# Reworking a nanobody against a DUF6194 domain-containing protein, one step at a time

The target is a DUF6194 domain-containing protein from *Pseudonocardia alni*, and the binder is a nanobody.

Target sequence shown, possibly one domain of the full protein: MLTCRQGWATVVRSDVNDTASDLDRPGAFRLNIGLPTARYRELFPTDPGIDPTTRDVLFPHPVHAAHRWVAVVQPDTTWPRVRELLDDAYDFAVRKHDNAIRRVHRMS

Starting nanobody, with residues counted sequentially along the chain: QVQLQESGGGLVQAGGSLRLSCAASGSFSKILAMGWYRQAPGKQRELVAAITFNGRTNYANSVKGRFTISRDNAANTVYLQMNSLKPEDTAVYYCNVLFVTTDDFVADYWGQGTQVTVSS

Modelled complex:
């Protein structure tokens, strides 16, 4: 399950290694979520131009959007949508893991 | 490691009440949400109720007005008060905690499950 944890969602709590979202305030964090391509394209068929410091709004990950990562700073009213995306990301990560194991078994 | 201590559940007559509890402990930096999902035989697991880190609650339509989720932040414990129970509420109820690990990954952990049986 380590692969699924590493590949599906993370939190950034400060500006130490990532300054895109102005996180140097008490309690601030950005949640990052790795989505399947189809889900990402439903959310962002085009670049929405959203400022990544905006709170409680989903936006393409400032660096990893090309890998279909999305982000939200301090989700509140967006939480029901964010929870669905976290579940989608987990299922996607699990499917990738299972496919990798299946390929290894065929090669042995 | 994260552990969940689940309690409550059992057999109750239709119209009755039960209270579930779930306490999280272990190594984590933040809890993002806690709540319950349920699974009846032959059905998919479904959300029942959840409460987020800032106190926002979310309920399945089938339980709104009958079930109430609450949280004791100091104890990382959530409670589900289930009133006006119906036979259709019969299921195994699983506590879920969604948390941030000490190395900043998001993970969840599932309880063992608690049987709730509502007789007509």
């Amino acid at each position: 399950m380590l692969t699924c944890r590493q590949g599906w969602a993370t939190v950034v709590r400060s500006d130490v290694n990532d300054t895109a979202s102005d996180l140097d305030r008490p309690g601030a964090f950005r949640l990052n979520i790795g989505l399947p391509t189809a889900r990402y394209r439903e959310l962002f068929p085009t670049d929405p131009g959203i400022d990544p410091t905006t709170r409680d709004v989903l936006f393409p990950h400032p660096v990893h959007a090309a890998h279909r990562w999305v982000a939200v700073v301090q989700p509140d009213t967006t939480w029901p949508r964010v929870r669905e995306l976290l579940d989608d990301a987990y299922d996607f990560a699990v499917r990738k893991h299972d496919n990798a194991i299946r390929r290894v078994h065929r090669m042995s | 490691q994260v552990q969940l201590q689940e309690s409550g559940g059992g057999l109750v007559q239709a119209g009755g009440s039960l209270r579930l509890s779930c306490a999280a402990s272990g190594s984590f930096s933040k809890i993002l949400a806690m709540g319950w999902y349920r699974q009846a035989p032959g059905k998919q697991r479904e959300l029942v109720a959840a409460i987020t880190f800032n106190g926002r609650t979310n309920y399945a339509n089938s339980v709104k007005g009958r079930f109430t989720i609450s949280r004791d932040n100091a104890a990382n414990t959530v409670y589900l008060q289930m009133n006006s129970l119906k036979p259709e509420d019969t299921a195994v109820y699983y506590c879920n905690v969604l948390f941030v690990t000490t190395d900043d990954f998001v993970a969840d952990y599932w309880g063992q499950g608690t049987q709730v049986t509502v007789s007509s």

Every structure and every outcome described here is computed, not measured in a laboratory.

## Step 1: L to F at position 98, V to L at position 106

Carrying L to F at position 98 and V to L at position 106, the complex with the target is predicted to be much less stable than the working design, here the starting nanobody. Both residues sit in CDR3, the nanobody's third binding loop. Before the change, binder L98 rests against target W79 and R83. Binder V106 lies against target W8, A9 and T10, and its backbone hydrogen-bonds with W8 and A9. With both substitutions, the model no longer settles on a definite placement. Both new side chains are larger, so crowding is a plausible cause, but the pair can't be separated. Neither is kept.

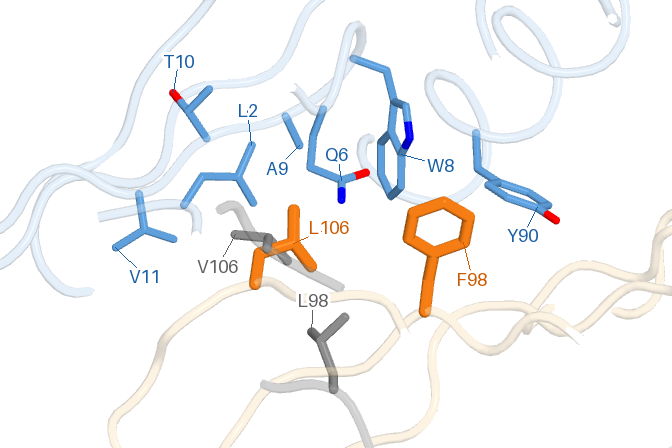
Close-up of L to F at position 98 and V to L at position 106, with target residues including W8, A9, T10 and Y90; the old side chains are gray, the new ones orange and the target blue. Each close-up shows one of several predicted models, with close polar atoms joined by dashes; only those that persist from model to model count as bonds in the text.

## Step 2: N to Y at position 54, A to L at position 107

Relative to the working design, N to Y at position 54 and A to L at position 107 are predicted to make the interaction with the target weaker. Binder N54, in the CDR2 loop, starts with a hydrogen bond to target D76. Tyrosine gives that up, bonding to Q74 instead and lying against F29. Position 107, in CDR3, only grazes target W8 before and after. Elsewhere, binder F53 loses its contact with F29, and binder F105 loses R5. One reading is that the bulky tyrosine displaces its neighbor F53 from F29. The working design stays as it was.

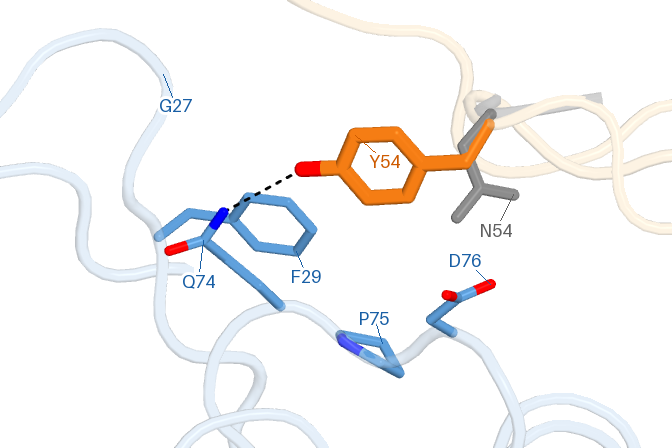
Close-up of N to Y at position 54, with target residues F29, Q74, P75 and D76.

## Step 3: K to F at position 30, F to N at position 53

The variant with K to F at position 30 and F to N at position 53 probably binds the target better. Position 30 is in CDR1, where the binder's lysine lies along target F29. Phenylalanine there reaches V11 and R13 as well as F29. In CDR2, asparagine at 53 gives up most of the old contact with F29, while binder L32 gains one with W79. An aromatic side chain plausibly suits the neighborhood of F29 and V11 better than a charged lysine. Whether N53 helps or is merely tolerated isn't clear. Both substitutions carry forward.

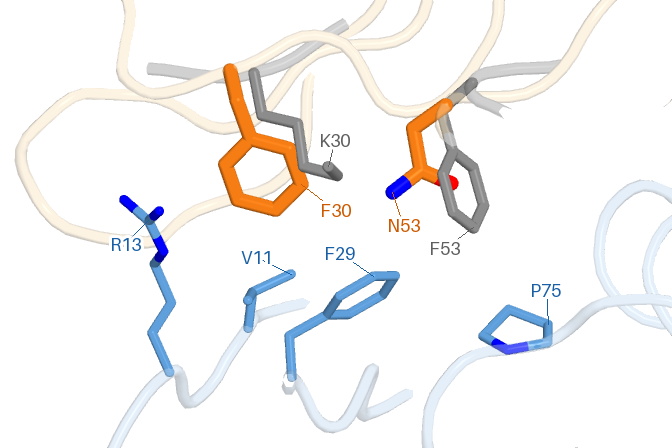
Close-up of K to F at position 30 and F to N at position 53, with target residues V11, R13, F29 and P75.

## Step 4: F to Y at position 105, D to R at position 108

Carrying F to Y at position 105 and D to R at position 108, the complex with the target is predicted to be about as stable as the working design. Both positions are in CDR3. Tyrosine at 105 keeps the contacts with target G7 and T10 but loses C4. At 108, the aspartate's salt bridge with target R83 is replaced by the arginine's salt bridge with D87, along with contact with Y90. Binder D104 gains a salt bridge with R13, while binder N96 loses its hydrogen bond to R83. Trading one charge pair for another may explain the even result. The substitutions are not carried forward.

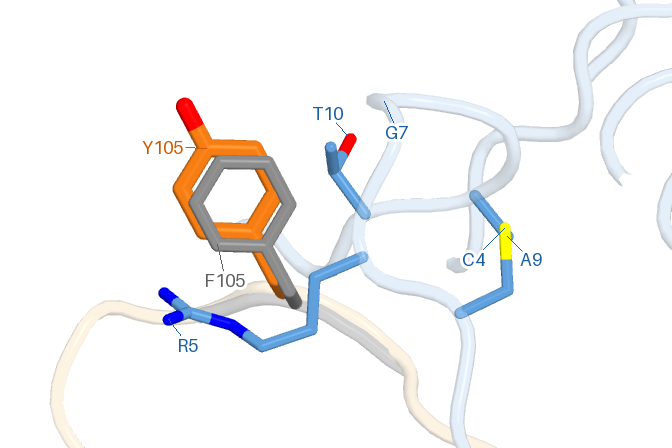
Close-up of F to Y at position 105, with target residues C4, R5, G7, A9 and T10.

## Step 5: F to Y at position 30, D to G at position 108

Relative to the working design, F to Y at position 30 and D to G at position 108 are predicted to make the interaction with the target much weaker. Binder F30 had been lying against target V11, R13 and F29, and binder D108 had been paired with R83. With both changed, the modelled nanobody has no well-defined position on the target. Tyrosine adds a polar hydroxyl to a largely greasy spot, and glycine has no side chain with which to hold R83. Either could matter, and this step can't say which. The working design is unchanged.

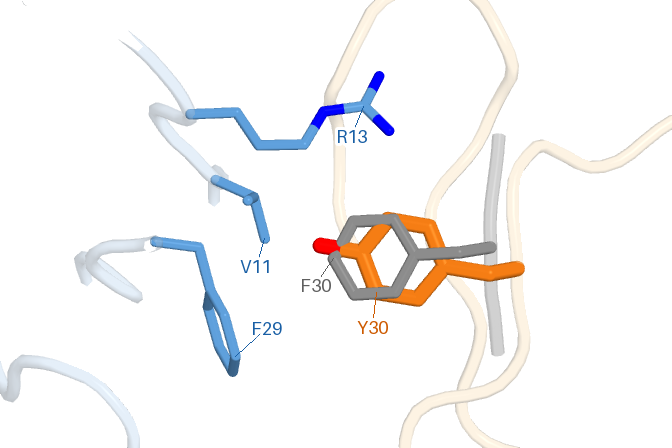
Close-up of F to Y at position 30, with target residues V11, R13 and F29.

## Step 6: L to F at position 32, N to I at position 96

The variant with L to F at position 32 and N to I at position 96 probably binds the target much worse. Binder L32, in CDR1, touches target F29 and W79. Binder N96, at the start of CDR3, hydrogen-bonds to R83. After the change, the prediction is too uncertain to yield trustworthy contacts. Isoleucine's side chain can't form the hydrogen bond that asparagine made, and phenylalanine is bulkier than leucine, so both are suspects. Neither is kept.

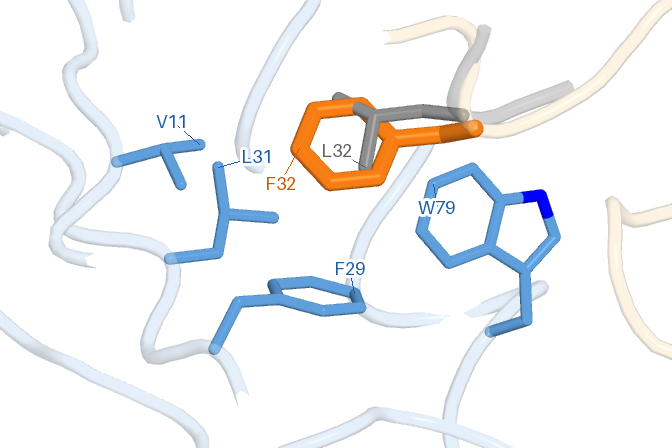
Close-up of L to F at position 32, with the variant laid onto the earlier design's pose and target residues V11, F29, L31 and W79 drawn.

## Step 7: S to K at position 29, F to V at position 30

Carrying S to K at position 29 and F to V at position 30, the complex with the target is predicted to be much less stable than the working design. These neighbors sit in CDR1. Binder S29 hydrogen-bonds to target R13, and binder F30 covers V11, R13 and F29. The variant yields no reliable pose. Lysine would bring a positive charge towards the positive R13, which is a likely source of trouble, though the smaller valine may contribute too. The working design keeps S29 and F30.

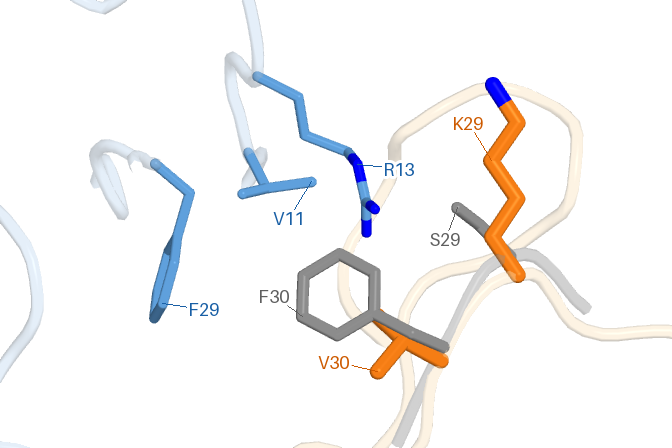
Close-up of S to K at position 29 and F to V at position 30, with target residues V11, R13 and F29.

## Step 8: N to H at position 54, V to Y at position 106

Relative to the working design, N to H at position 54 and V to Y at position 106 are predicted to make the interaction with the target much weaker. Binder N54 had its hydrogen bond to target D76. Binder V106 was nestled against W8, A9 and T10, with backbone hydrogen bonds to A9. Now the model can't place the nanobody with any assurance. Tyrosine is far larger than valine, so a poor fit at 106 is a reasonable guess, but histidine at 54 can't be cleared. Both are set aside.

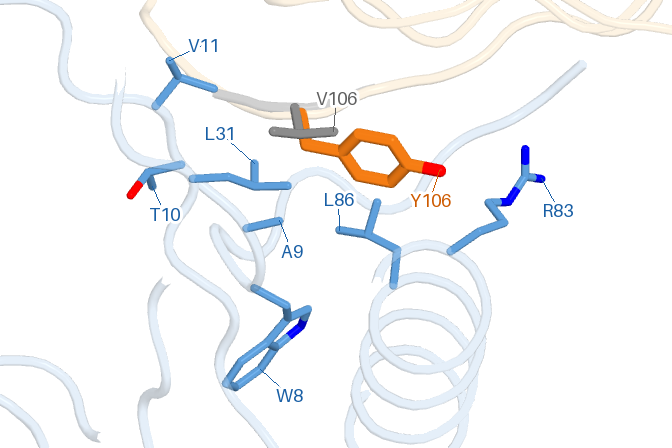
Close-up of V to Y at position 106, with target residues including W8, A9, T10 and L86.

## Step 9: T to P at position 101, D to A at position 103

The variant with T to P at position 101 and D to A at position 103 probably binds the target much worse. Both positions are in CDR3, and in this comparison neither has a lasting contact with the target before or after. The losses appear elsewhere: binder L32 leaves target W79, and binder N54 and R56 each lose a hydrogen bond to D76. Proline restricts the backbone, so a change in the loop's shape is possible, but the contacts don't show how it would reach those distant residues. The working design stands.

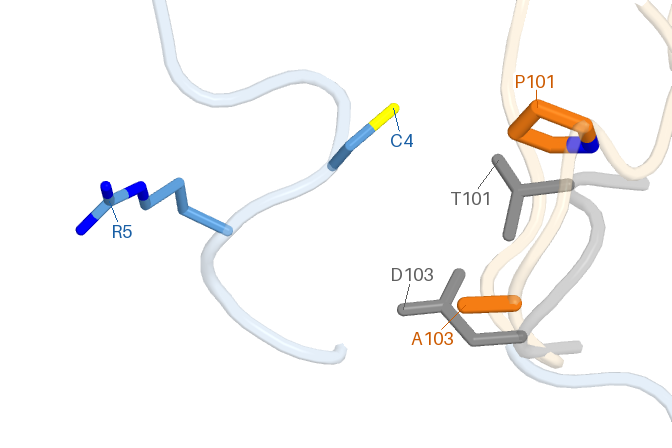
Close-up of T to P at position 101 and D to A at position 103, with target residues C4 and R5.

## Step 10: N to F at position 53, F to L at position 99

Carrying N to F at position 53 and F to L at position 99, the complex with the target is predicted to be more stable than the working design. This restores the original phenylalanine at 53, in CDR2, which now lies against target F29, Q74 and P75, where asparagine had only grazed F29. Position 99, in CDR3, has no lasting contact with the target either way. There are costs: binder L32 loses W79, and binder D108 sits near the like-charged D87. The broad new contact at 53 is a likely contributor, but the role of L99 is unexplained. Both substitutions carry forward.

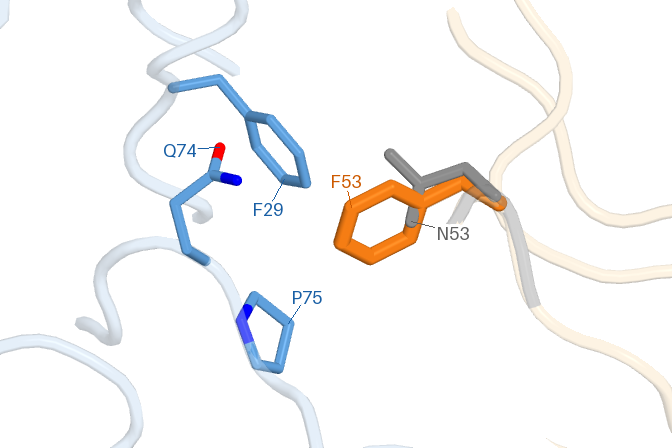
Close-up of N to F at position 53, with target residues F29, Q74 and P75.

## Step 11: N to R at position 58, T to R at position 101

Relative to the working design, N to R at position 58 and T to R at position 101 are predicted to make the interaction with the target much weaker. Binder N58, at the end of the CDR2 region, only brushes target P80. As arginine, it forms a salt bridge with D98 and touches M1 and V94, but only because the whole nanobody is modelled in a different place. Position 101 has no steady contact in either case. Gaining a salt bridge evidently doesn't compensate for leaving the original site, and which arginine drives the move is unknown. Neither is kept.

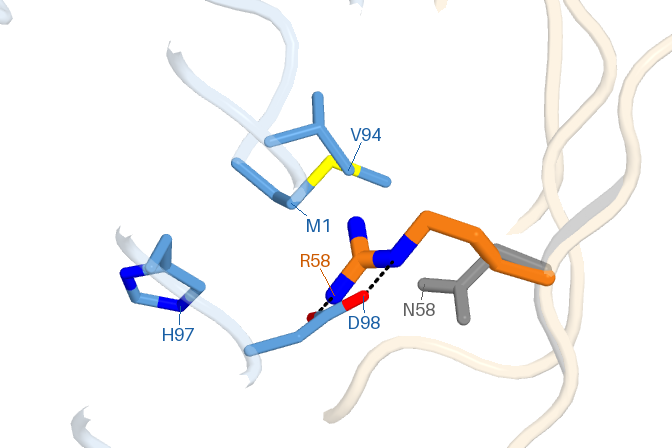
Close-up of N to R at position 58, with the old binder laid onto the new pose and target residues M1, V94, H97 and D98 drawn.

## Step 12: D to Y at position 104, F to S at position 105

The variant with D to Y at position 104 and F to S at position 105 probably binds the target worse. In CDR3, residue 104 pairs with target V11 through backbone hydrogen bonding, which survives the change, and the tyrosine adds contact with R13. At 105, phenylalanine's contacts with G7 and T10 shrink to a light touch on A9 and T10. Serine is small and polar, so lost packing at 105 is the likelier cause, although the two substitutions were made together. The working design is unchanged.

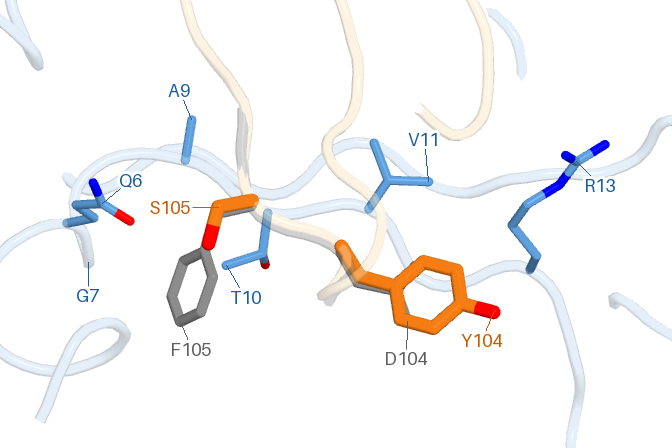
Close-up of D to Y at position 104 and F to S at position 105, with target residues including G7, T10, V11 and R13.

## Step 13: N to Y at position 54, D to S at position 108

Carrying N to Y at position 54 and D to S at position 108, the complex with the target is predicted to be about as stable as the working design. Tyrosine at 54 again swaps the hydrogen bond to target D76 for one to Q74, this time while lying against Q74, P75 and D76. Serine at 108 loses the salt bridge with R83, but also removes the like charge near D87. Binder F30 and F53 each lose a contact, with V11 and Q74 respectively. Gains and losses may simply cancel. Neither substitution is carried forward.

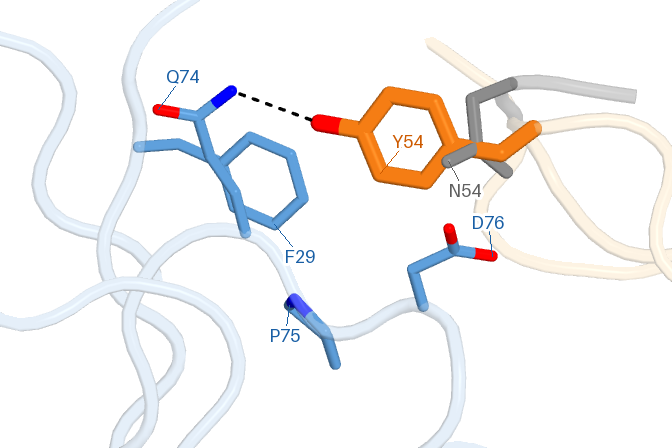
Close-up of N to Y at position 54, with target residues F29, Q74, P75 and D76.

## Step 14: F to Y at position 30, L to F at position 98

Relative to the working design, F to Y at position 30 and L to F at position 98 are predicted to make the interaction with the target much weaker. Binder F30 was set against target V11, R13 and F29, and binder L98 against W79. The variant's position on the target is left unresolved. Each substitution has now appeared in two failed predictions with different partners, which makes both more suspect without proving either. A polar hydroxyl at 30 and extra bulk at 98 are plausible problems. F30 and L98 remain.

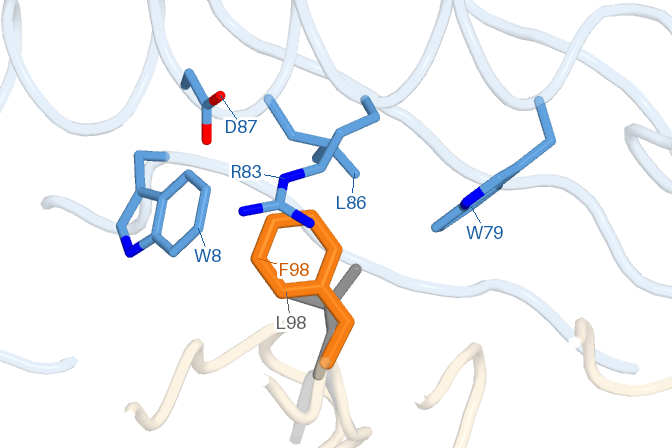
Close-up of L to F at position 98, with target residues W8, W79, R83, L86 and D87.

## Step 15: A to E at position 33, F to N at position 53, D to P at position 108

The variant with A to E at position 33, F to N at position 53 and D to P at position 108 probably binds the target better. Binder A33, in CDR1, merely rests on target W79. Glutamate keeps that contact, adds a hydrogen bond to W79 and forms a salt bridge with R83. Asparagine at 53 gives up the contacts with F29, Q74 and P75. Proline at 108 loses the salt bridge with R83 but also the like charge near D87, and it lies against Y90. The negative glutamate beside positive R83 is the most evident gain, though the three aren't separated. All three carry forward.

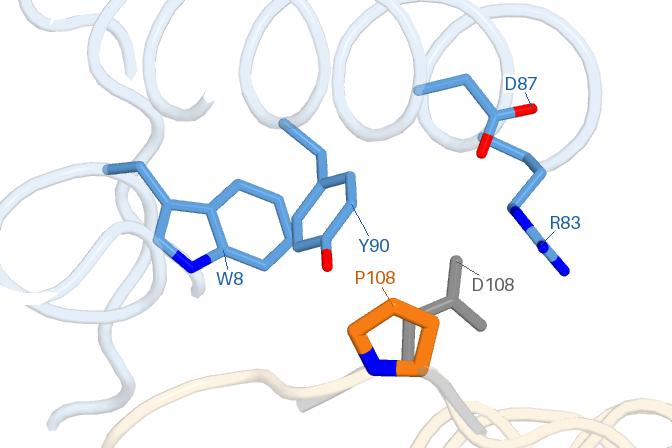
Close-up of D to P at position 108, with target residues W8, R83, D87 and Y90.

## Step 16: S to Q at position 29, P to G at position 108

Carrying S to Q at position 29 and P to G at position 108, the complex with the target is predicted to be less stable than the working design. Glutamine at 29 preserves the hydrogen bond to target R13. Glycine at 108 loses the proline's contact with Y90 and only skims W8. With no side chain, glycine has little to offer Y90, which makes 108 the likelier weak point. The working design keeps S29 and P108.

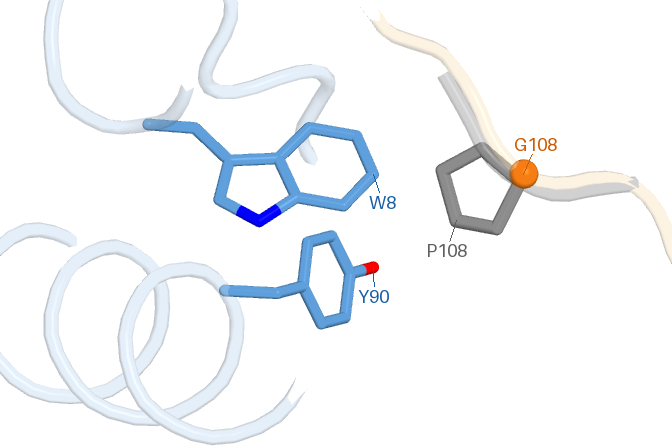
Close-up of P to G at position 108, with target residues W8 and Y90.

## Step 17: L to H at position 32, N to S at position 96

Relative to the working design, L to H at position 32 and N to S at position 96 are predicted to make the interaction with the target much weaker. Binder L32 lies against target F29, and binder N96 hydrogen-bonds to R83. Once both change, no dependable arrangement emerges. Histidine is more polar than leucine, a poor match for F29's greasy ring, while serine is shorter than asparagine and may not reach R83. The blame can't be divided. Neither is kept.

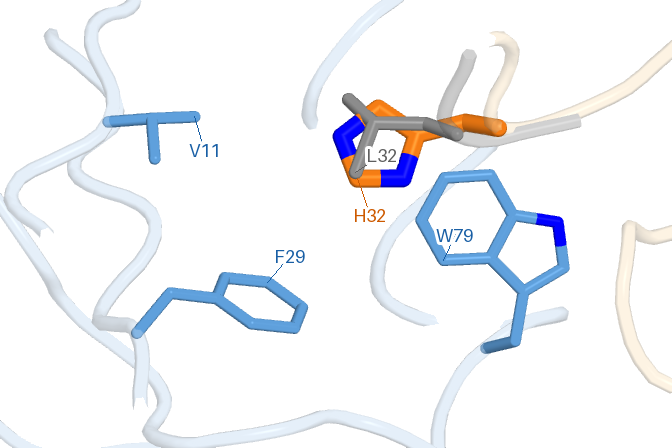
Close-up of L to H at position 32, with target residues V11, F29 and W79.

## Step 18: T to P at position 52, L to I at position 98, V to F at position 106

The variant with T to P at position 52, L to I at position 98 and V to F at position 106 probably binds the target much worse. Proline at 52, in CDR2, still touches target W79, and isoleucine at 98 still touches W79 and R83. At 106, phenylalanine keeps W8 and A9 but swaps T10 for L86, and the backbone hydrogen bonds to W8 and A9 disappear. Binder R56 also loses contacts with D76 and T77. The larger side chain at 106 may push the backbone out of register, but three changes came together. None is kept.

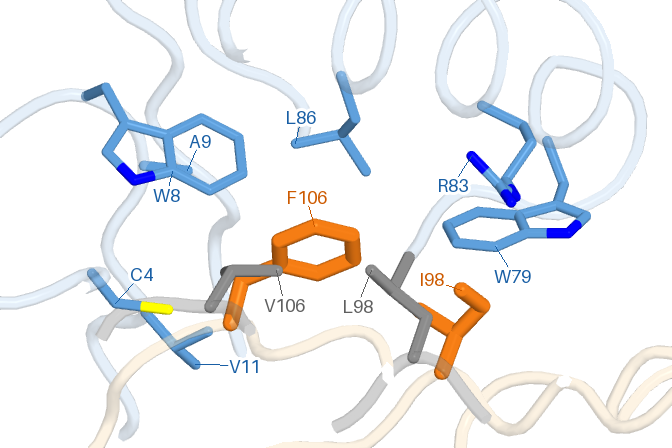
Close-up of L to I at position 98 and V to F at position 106, with target residues including W8, A9, W79 and L86.

## Step 19: T to D at position 52, N to R at position 58

Carrying T to D at position 52 and N to R at position 58, the complex with the target is predicted to be more stable than the working design. Aspartate at 52 still rests on target W79. Arginine at 58 now lies against P80, despite sitting near the like-charged R83. Binder N54 gains a hydrogen bond to the backbone of P75, while binder R56 loses its hydrogen bond to the backbone of D76. The added contact with P80 may help, but the contacts explain the gain only in part. Both substitutions carry forward.

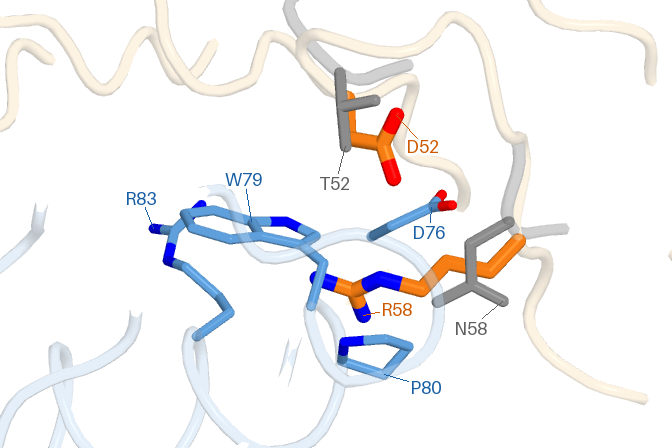
Close-up of T to D at position 52 and N to R at position 58, with target residues D76, W79, P80 and R83.

## The final design

The design from step 19 is the best overall, and it is predicted to bind much better than the starting nanobody. It differs by F30, E33, D52, N53, R58, L99 and P108.

Final nanobody sequence: QVQLQESGGGLVQAGGSLRLSCAASGSFSFILEMGWYRQAPGKQRELVAAIDNNGRTRYANSVKGRFTISRDNAANTVYLQMNSLKPEDTAVYYCNVLLVTTDDFVAPYWGQGTQVTVSS

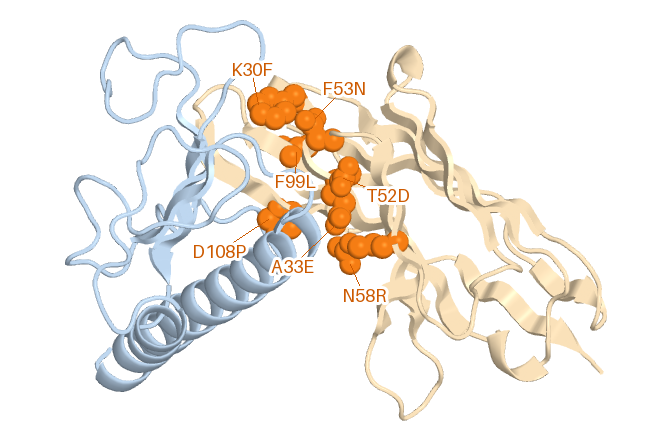
The whole final complex, with the target pale blue, the binder pale orange and the side chains that differ from the start shown as orange spheres.

## What this target wants from a binder

The predictions favor a greasy CDR1 against target F29, V11 and W79. Phenylalanine at 30 arrived in an improved design, and both tyrosine and valine there coincided with collapse. Leucine at 32 is best left alone, since neither phenylalanine nor histidine gave a dependable pose. At 29, a small polar residue that bonds to R13 looks suitable, while lysine is a risk.

Target R83 favors a negative or hydrogen-bonding partner. Glutamate at 33 fits that description, though it was tested only alongside other changes. Asparagine at 96 is worth keeping, with some doubt: its bond to R83 vanished in step 4 at no apparent cost. Leucine at 98 touches W79 and R83, and every variant with phenylalanine or isoleucine there fell far behind.

In CDR3, valine at 106 lies along W8, A9 and T10 while its backbone bonds to the target. Leucine, tyrosine and phenylalanine all accompanied large predicted losses, so extra bulk is best avoided. Position 105 favors an aromatic residue: tyrosine held level in its pair, whereas serine came with a loss. Position 108 is more forgiving. Arginine and serine appeared in even results and proline in a better one, but glycine fared badly both times.

CDR2 calls for more caution. Asparagine at 54 remains the safest choice, since tyrosine gave one weaker and one even result, and histidine came with a collapse. Position 53 accepted both phenylalanine and asparagine in improved designs, so its preference is unsettled. Arginine at 58 accompanied a gain beside aspartate at 52, but a change of site beside arginine at 101. It's a reminder to judge a substitution by the company it keeps, and to check that the predicted binder still sits where it did.